Designing a nanobody against a plasmid stabilization protein

A phenylalanine on a strand is the only aromatic residue in this site on our target, a plasmid stabilization protein. Most of the remaining site is helical, a mixture of aliphatic and charged side chains with more acids than bases.

The target sequence is: MTHRVVFSEAAEKDLLDLLIYLVPQAGERIARAYVDRLIDYCSDFDTFPERGTRHDDVRPGLRTVGYRRRATIAFTIKDKTVTIVRIFHGGRDVILSDEDDAF

The binder, a nanobody, starts as: QLQLVESGGGLVQPGGSLRLSCEASGSTFSEYSFAWYRQAPGKQRELVAWITPYGLTFYADSVKGRFTISRDNAKNTVYLQMNSLRPEDTAIYYCAASKSLRILKPDHWGKGTPVTVSS

In silico complex, binder last:
């Protein structure tokens, strides 16, 4: 079963803000690779999207899943569409390594 | 399915300006992210500027403050305004598009428009 994955405007802003935040700390190449890998991870929700923790008490259909212990992806599943609602990045400092930019 | 045609490149002196255009056809323009990439002789293609479906922008450090990416959804056109041009901006400039926000893996590419900055 294949779902369509879309990003909300808020999630787009979260990703751009993350990229801007990471560039001074890790450099453009590493920051761009990290953000692209995070986007690729979200895009893979097109298959087996029922993952992570359910938060129906906050919003019906809401789920969250962690990414590399550094980000939380908030998303919903409805009518074969996965909507990435927000992307929260933990902490003020992010320690990026060669493993974080490898695929 | 999505087709991209760049224009506006040419020869310009250092300090000059050019405006590149990228017309898109074939698919729903407003659902795409767009980017300008460039490739100088003997170098790898690099991202210059990126604009999301909602109009948020990102720039490479080497062009910040000099280049501006914009989009006009009514005209299905993306622009790159290039000011204060330097010889190191000499390259073939490519328009690229993706339905996702992926900045390193565009789905569609134009043929490129050459820009030469020399005195």
């Amino acid at each position: 079963m294949t779902h369509r994955v879309v990003f909300s405007e808020a999630a787009e802003k979260d990703l751009l803000d993350l990229l801007i935040y990471l560039v001074p700390q890790a450099g453009e190449r590493i920051a761009r690779a990290y953000v692209d890998r995070l986007i690729d991870y979200c895009s893979d929700f097109d298959t087996f999207p029922e993952r992570g923790t359910r938060h129906d008490d906050v919003r019906p259909g809401l789920r969250t899943v962690g990414y590399r212990r550094r980000a939380t992806i908030a998303f919903t599943i409805k009518d074969k569409t996965v909507t990435i609602v927000r992307i929260f990045h933990g902490g003020r400092d992010v320690i990026l390594s060669d493993e974080d930019d490898a695929f | 399915q999505l087709q991209l045609v760049e224009s506006g490149g040419g020869l310009v002196q250092p300090g000059g300006s050019l405006r590149l255009s990228c017309e898109a056809s074939g698919s729903t323009f407003s659902e795409y992210s767009f980017a300008w990439y460039r490739q100088a002789p003997g170098k790898q293609r690099e991202l210059v500027a990126w604009i999301t479906p909602y109009g948020l922008t990102f720039y490479a450090d080497s062009v910040k403050g000099r280049f501006t990416i914009s989009r006009d959804n009514a005209k299905n056109t993306v622009y790159l305004q290039m000011n204060s041009l330097r010889p190191e901006d000499t390259a073939i400039y490519y328009c690229a598009a993706s339905k996702s926000l992926r900045i390193l893996k565009p789905d569609h590419w134009g043929k490129g428009t050459p820009v030469t900055v020399s005195s």

Nobody has measured binding here, and every structure and outcome comes from computer prediction. Residues are numbered sequentially along each chain, without an antibody numbering scheme. Each mutant is compared with the parent sequence, meaning the best design up to that point.

What happens when Y54W enlarges an aromatic ring in the binder's CDR2 loop?

Prediction: Y54W underperforms in silico. Neither the starting nanobody nor the mutant can be placed reliably on the target, so there are no contacts to explain the difference. Tyr54 stays.

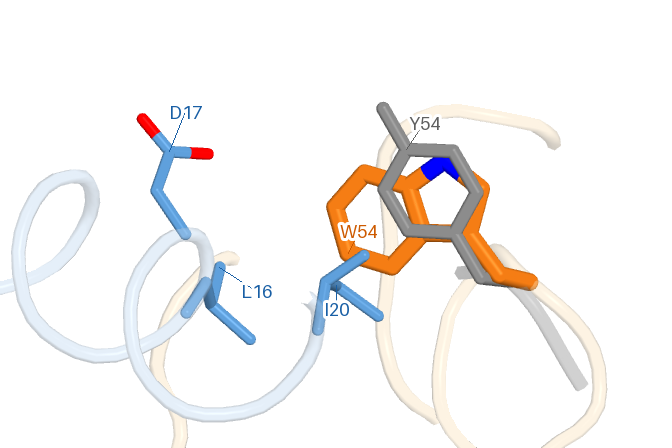
Y54W is shown near target Leu16, Asp17 and Ile20, with the old binder laid onto the new pose, the old side chain in gray, the new one in orange and target residues in blue. In every panel, a dashed line is a polar contact in that particular model; a bond that most other predictions lack is treated as absent in the text.

What does a single added hydroxyl do, as in the CDR2 mutation F58Y?

Prediction: F58Y brings a large gain in silico. The previously uncertain complex takes on a defined arrangement, with binder Tyr58 lying against the target's helical Leu16 and Leu19. An aromatic ring suits these leucines, but phenylalanine has one too, and the contacts do not reveal what the hydroxyl adds. This mutant becomes the parent sequence.

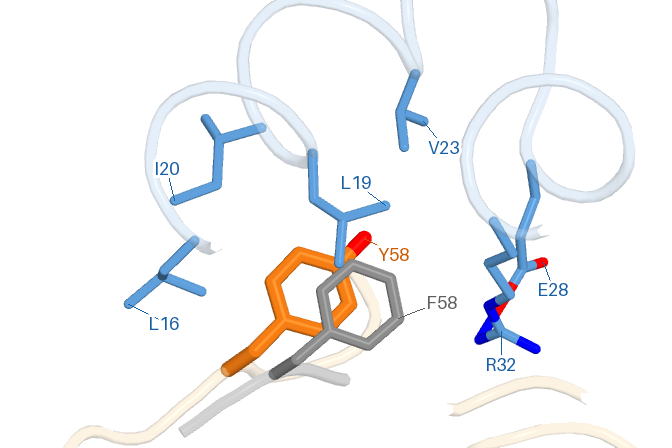
F58Y is shown with target Leu16, Leu19, Ile20, Val23, Glu28 and Arg32.

Over in CDR3, how does S100L fare, exchanging a small polar side chain for a larger hydrophobic one?

Prediction: S100L is computed to be strongly unfavorable. Binder Ser100 has no consistent partner on the target, yet with leucine there the whole nanobody's placement becomes uncertain. No lost contact at this position accounts for that, although leucine might crowd the interface or alter the loop.

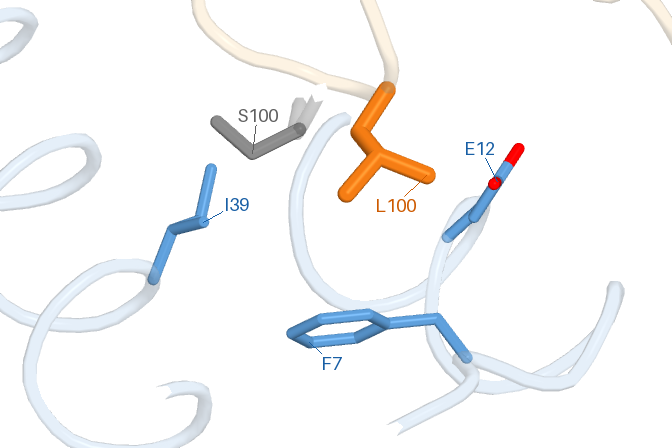
S100L is shown beside target Phe7, Glu12 and Ile39.

Suppose I103F makes an aliphatic CDR3 residue aromatic. Which way does that go?

Prediction: I103F comes out behind in the calculation. Binder Ile103 rests against target Arg32, and its backbone hydrogen-bonds to target Asp36. Phenylalanine holds neither contact, which suggests that the ring cannot sit as the branched side chain does.

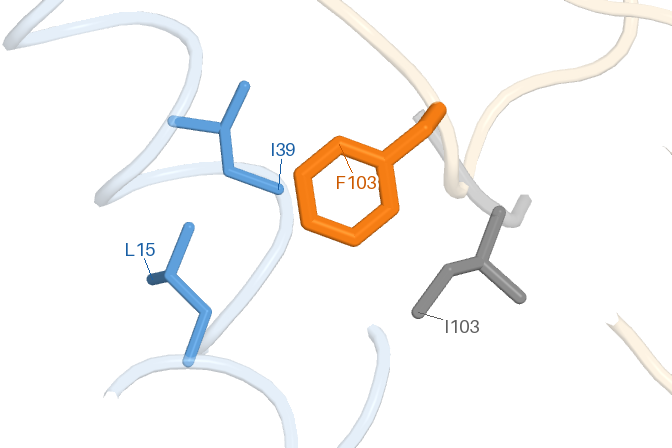
I103F is shown in an overlay with target Leu15 and Ile39.

What follows when P53K puts a positive charge into CDR2?

Prediction: P53K gives a large predicted loss. Binder Pro53 only grazes target Glu12. One might expect lysine to pair with that acid, but the mutant has no dependable docking arrangement. Proline may matter more for restraining the loop than for touching the target.

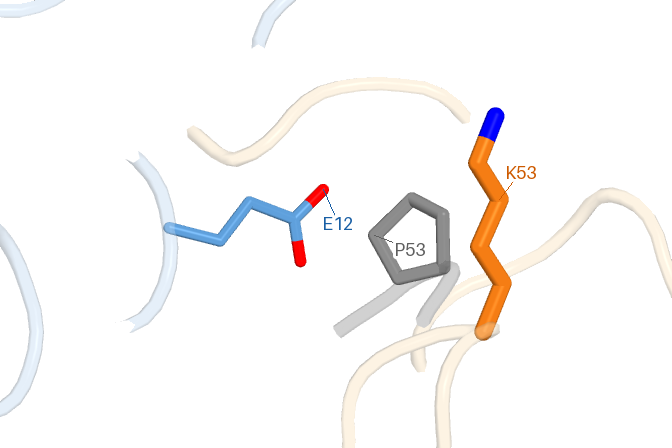
P53K is shown next to target Glu12.

Next door, T52S removes one methyl group. What is the effect?

Prediction: T52S underperforms the parent sequence in silico. Binder Thr52 both hydrogen-bonds to target Glu12 and nestles against it. Serine keeps the bond but gives up the packing, and the backbone of binder Tyr54 loses its own hydrogen bond to Glu12. The methyl group probably helps seat CDR2 around this glutamate.

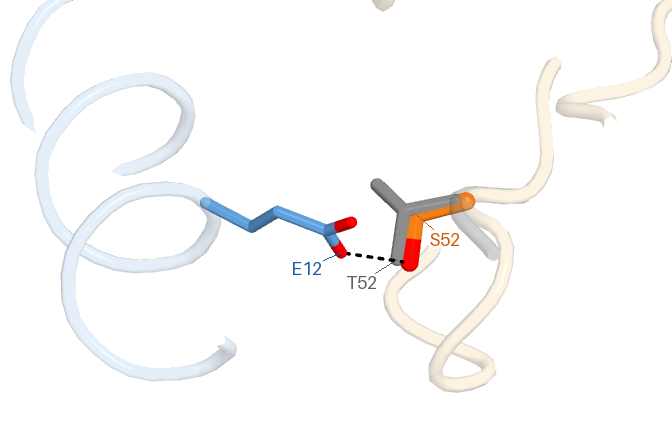
T52S is shown with target Glu12.

How does L101M, which trades one hydrophobic side chain for another in CDR3, compare?

Prediction: L101M is computed to be favorable. Leucine and methionine both lie against target Phe7, Glu12 and Ile39, so the partners alone do not explain the gain. The longer, unbranched methionine may adapt better to this spot where strand meets helix. Met101 joins Tyr58 in the parent sequence.

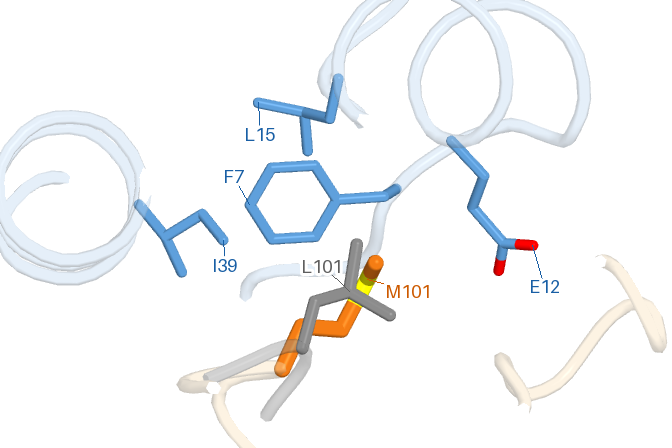
L101M is shown among target Phe7, Glu12, Leu15 and Ile39.

What if Y58V replaces the tyrosine at binder position 58 with a compact, branched side chain?

Prediction: Y58V falls far behind in silico. In the current parent sequence, Tyr58 covers target Leu19 and Ile20, whereas with valine the nanobody finds no convincing position. Hydrophobic character alone seems insufficient, and valine may be too short to reach across this patch.

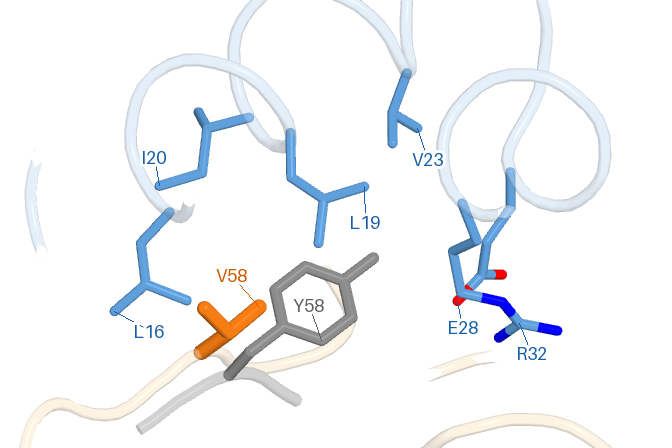
Y58V is shown with target residues including Leu16, Leu19 and Ile20.

And what comes of adding a negative charge to CDR3 through S100D?

Prediction: S100D is a predicted loss. Binder Ser100 now brushes target Phe7, Ile39 and Ser43. Aspartate puts its charge near target Asp40, and the likely repulsion appears to outweigh a new salt bridge between binder Lys105 and that same Asp40.

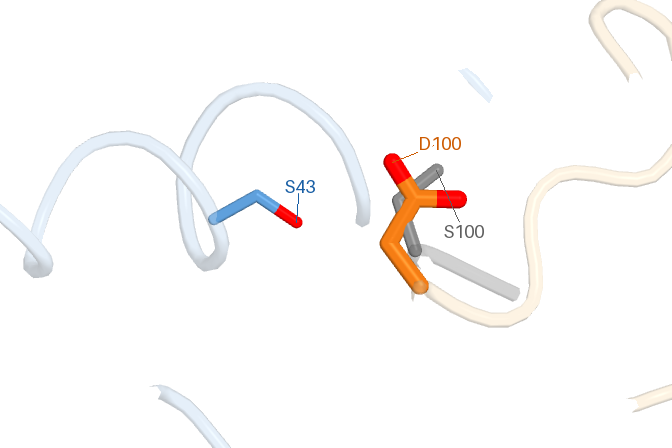
S100D is shown beside target Ser43.

Back in CDR2, how does the imidazole ring of P53H perform?

Prediction: P53H underperforms by a wide margin in silico. The light touch of binder Pro53 on target Glu12 gives way to a complex that cannot be modelled with confidence. Two quite different replacements now behave alike, supporting the idea that proline shapes the loop.

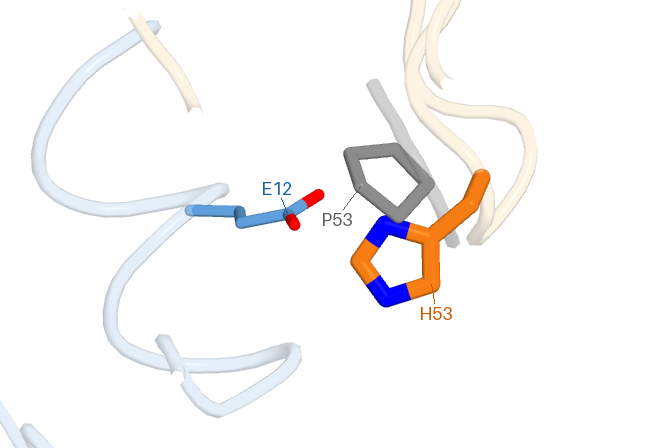
P53H is shown near target Glu12.

What happens when Y54K swaps a CDR2 ring for a flexible, positively charged chain?

Prediction: Y54K is computed to be highly unfavorable. Binder Tyr54 lies along target Ser8, Glu9 and Glu12, with a backbone hydrogen bond to Glu12. Lysine leaves the binding mode unresolved. Even beside two glutamates, a positive charge apparently cannot stand in for the ring's fit.

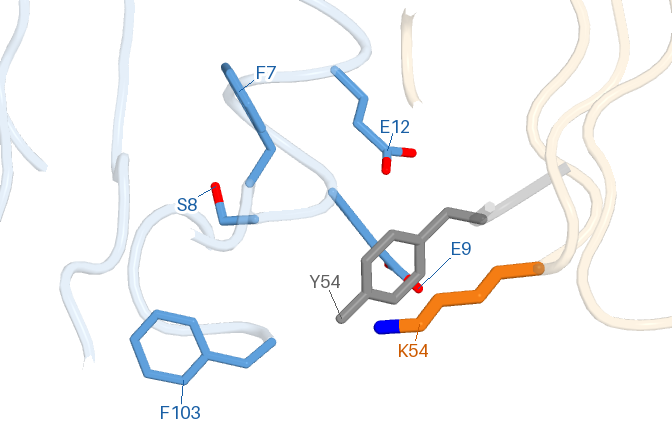
Y54K is shown with target residues including Phe7, Ser8, Glu9 and Glu12.

What does S100L do now that its neighbor in the binder is Met101?

Prediction: S100L again produces a large predicted loss. Serine's glancing contacts with target Phe7, Ile39 and Ser43 are replaced by no reliable interface at all. Taken with the aspartate result, this suggests that binder position 100 suits something small and uncharged.

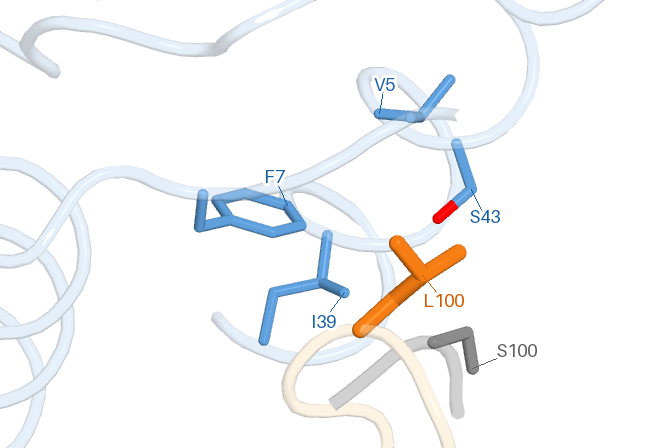
S100L is shown in an overlay with target Val5, Phe7, Ile39 and Ser43.

How does the design respond to a larger, two-ring side chain in Y58W?

Prediction: Y58W comes out far behind in the model. Tryptophan gives up tyrosine's contacts with target Leu19 and Ile20 and merely skims Glu28 and Arg32. Elsewhere, binder Leu47 loses its packing against target Arg32, and backbone hydrogen bonds disappear between binder Asp61 and target Glu28 and between binder Ile103 and target Asp36. A new salt bridge from binder Lys105 to target Asp40 does not compensate. Such scattered changes suggest that the larger ring shifts the whole nanobody.

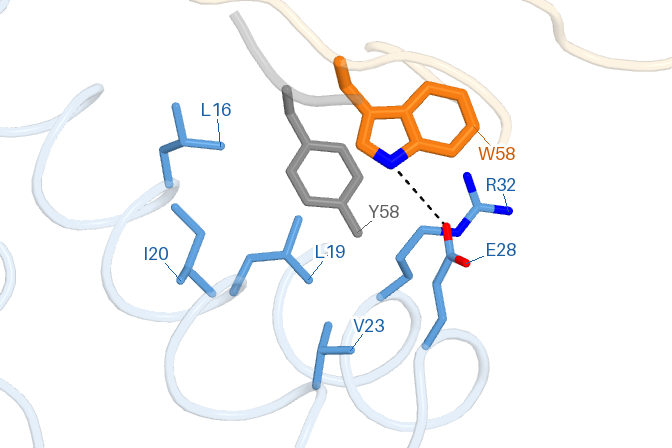
Y58W is shown with target residues including Leu19, Ile20, Glu28 and Arg32.

G55N gives a CDR2 glycine a polar side chain. With what result?

Prediction: G55N is computed to be unfavorable. Neither residue keeps in touch with the target, so contacts offer no explanation. Glycine's backbone freedom may help the loop turn.

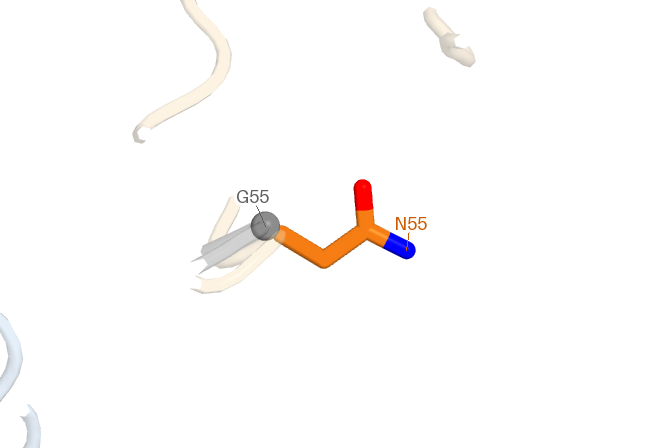
G55N is shown with no target residue close enough to be drawn.

What about Y54H, which puts a smaller, nitrogen-containing ring at binder position 54?

Prediction: Y54H strongly outperforms the parent sequence in silico. Histidine keeps tyrosine's packing against target Ser8, Glu9 and Glu12 and its backbone hydrogen bond to Glu12, then adds a side-chain hydrogen bond to that glutamate. Binder Trp50 gains contact with target Leu19, and binder Leu56 with target Glu9. There are trade-offs: binder Arg102 stops packing against target Asp40, and binder Asp61 loses its backbone hydrogen bond to target Glu28, while binder Glu46 replaces it as the like charge near that acid. A compact ring that can donate a hydrogen bond seems to fit here better than tyrosine, tryptophan or lysine. His54 is carried forward.

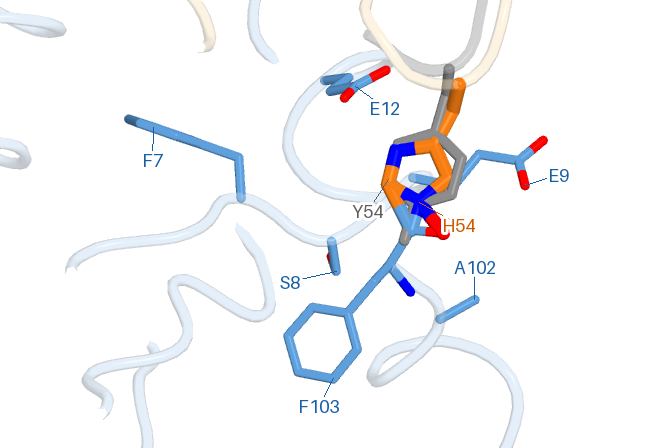
Y54H is shown with target residues including Phe7, Ser8, Glu9 and Glu12.

With His54 and Met101 in the binder, how does I103F fare?

Prediction: I103F is once more a predicted loss. This time Ile103 has no persistent target contact, while phenylalanine leans on target Arg32. Binder Leu56 gains packing with target Leu16, binder Tyr58 gains a hydrogen bond to target Glu28, and binder Glu46 is no longer near that acid. Against this, binder Trp50 and Thr52 lose contact with target Leu19 and Leu16, respectively. Those losses may matter more, but the mixed contacts do not settle it. Ile103 stays.

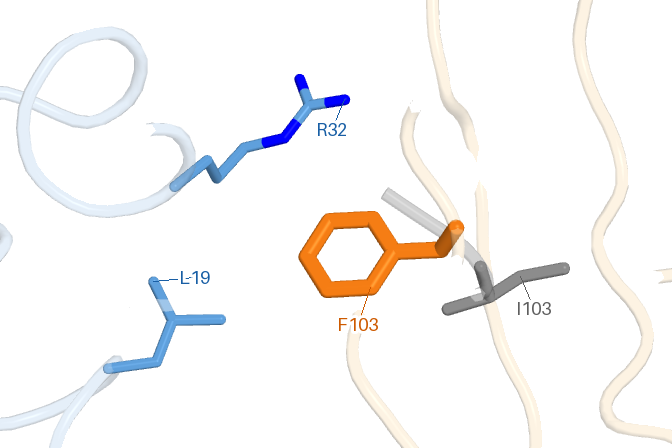
I103F is shown beside target Leu19 and Arg32.

The best design overall carries F58Y, L101M and Y54H. It comes out far ahead of the starting nanobody in the prediction, and its interface is modelled with confidence.

Its sequence is: QLQLVESGGGLVQPGGSLRLSCEASGSTFSEYSFAWYRQAPGKQRELVAWITPHGLTYYADSVKGRFTISRDNAKNTVYLQMNSLRPEDTAIYYCAASKSMRILKPDHWGKGTPVTVSS

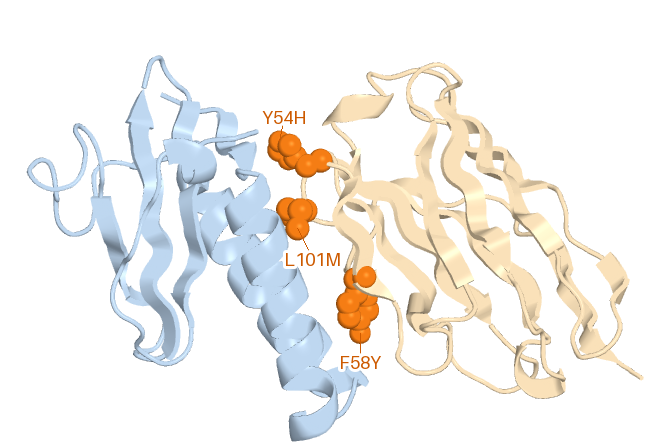
The whole final complex is shown with the target in pale blue, the binder in pale orange and the side chains changed by Y54H, F58Y and L101M as orange spheres.

So what does this target want from a binder? Around target Glu12, the predictions favor close-fitting hydrogen-bond donors, here binder Thr52 and His54, with Leu56 packed alongside. Over target Leu16, Leu19 and Ile20 lie the binder's aromatic Trp50 and Tyr58, and at position 58 tyrosine is strongly preferred to phenylalanine, valine or tryptophan. Against target Phe7, Leu15 and Ile39, the favored choice is a flexible hydrophobic side chain, binder Met101.

The modelled interface is completed by residues that no mutant tests. Binder Arg102 forms a salt bridge with target Asp40 and a hydrogen bond with Ser43, and binder Lys105 pairs with target Asp36 and Asp40. Binder Leu104 lies against target Arg32, Val35 and Asp36, while the nanobody's framework Tyr37 hydrogen-bonds to that arginine.

The predictions also favor keeping binder Pro53, Gly55, Ser100 and Ile103, although they make little direct contact in the final complex. They argue against bulk or negative charge at binder position 100, phenylalanine at 103, and lysine at 53 or 54, however inviting the target's nearby acids look.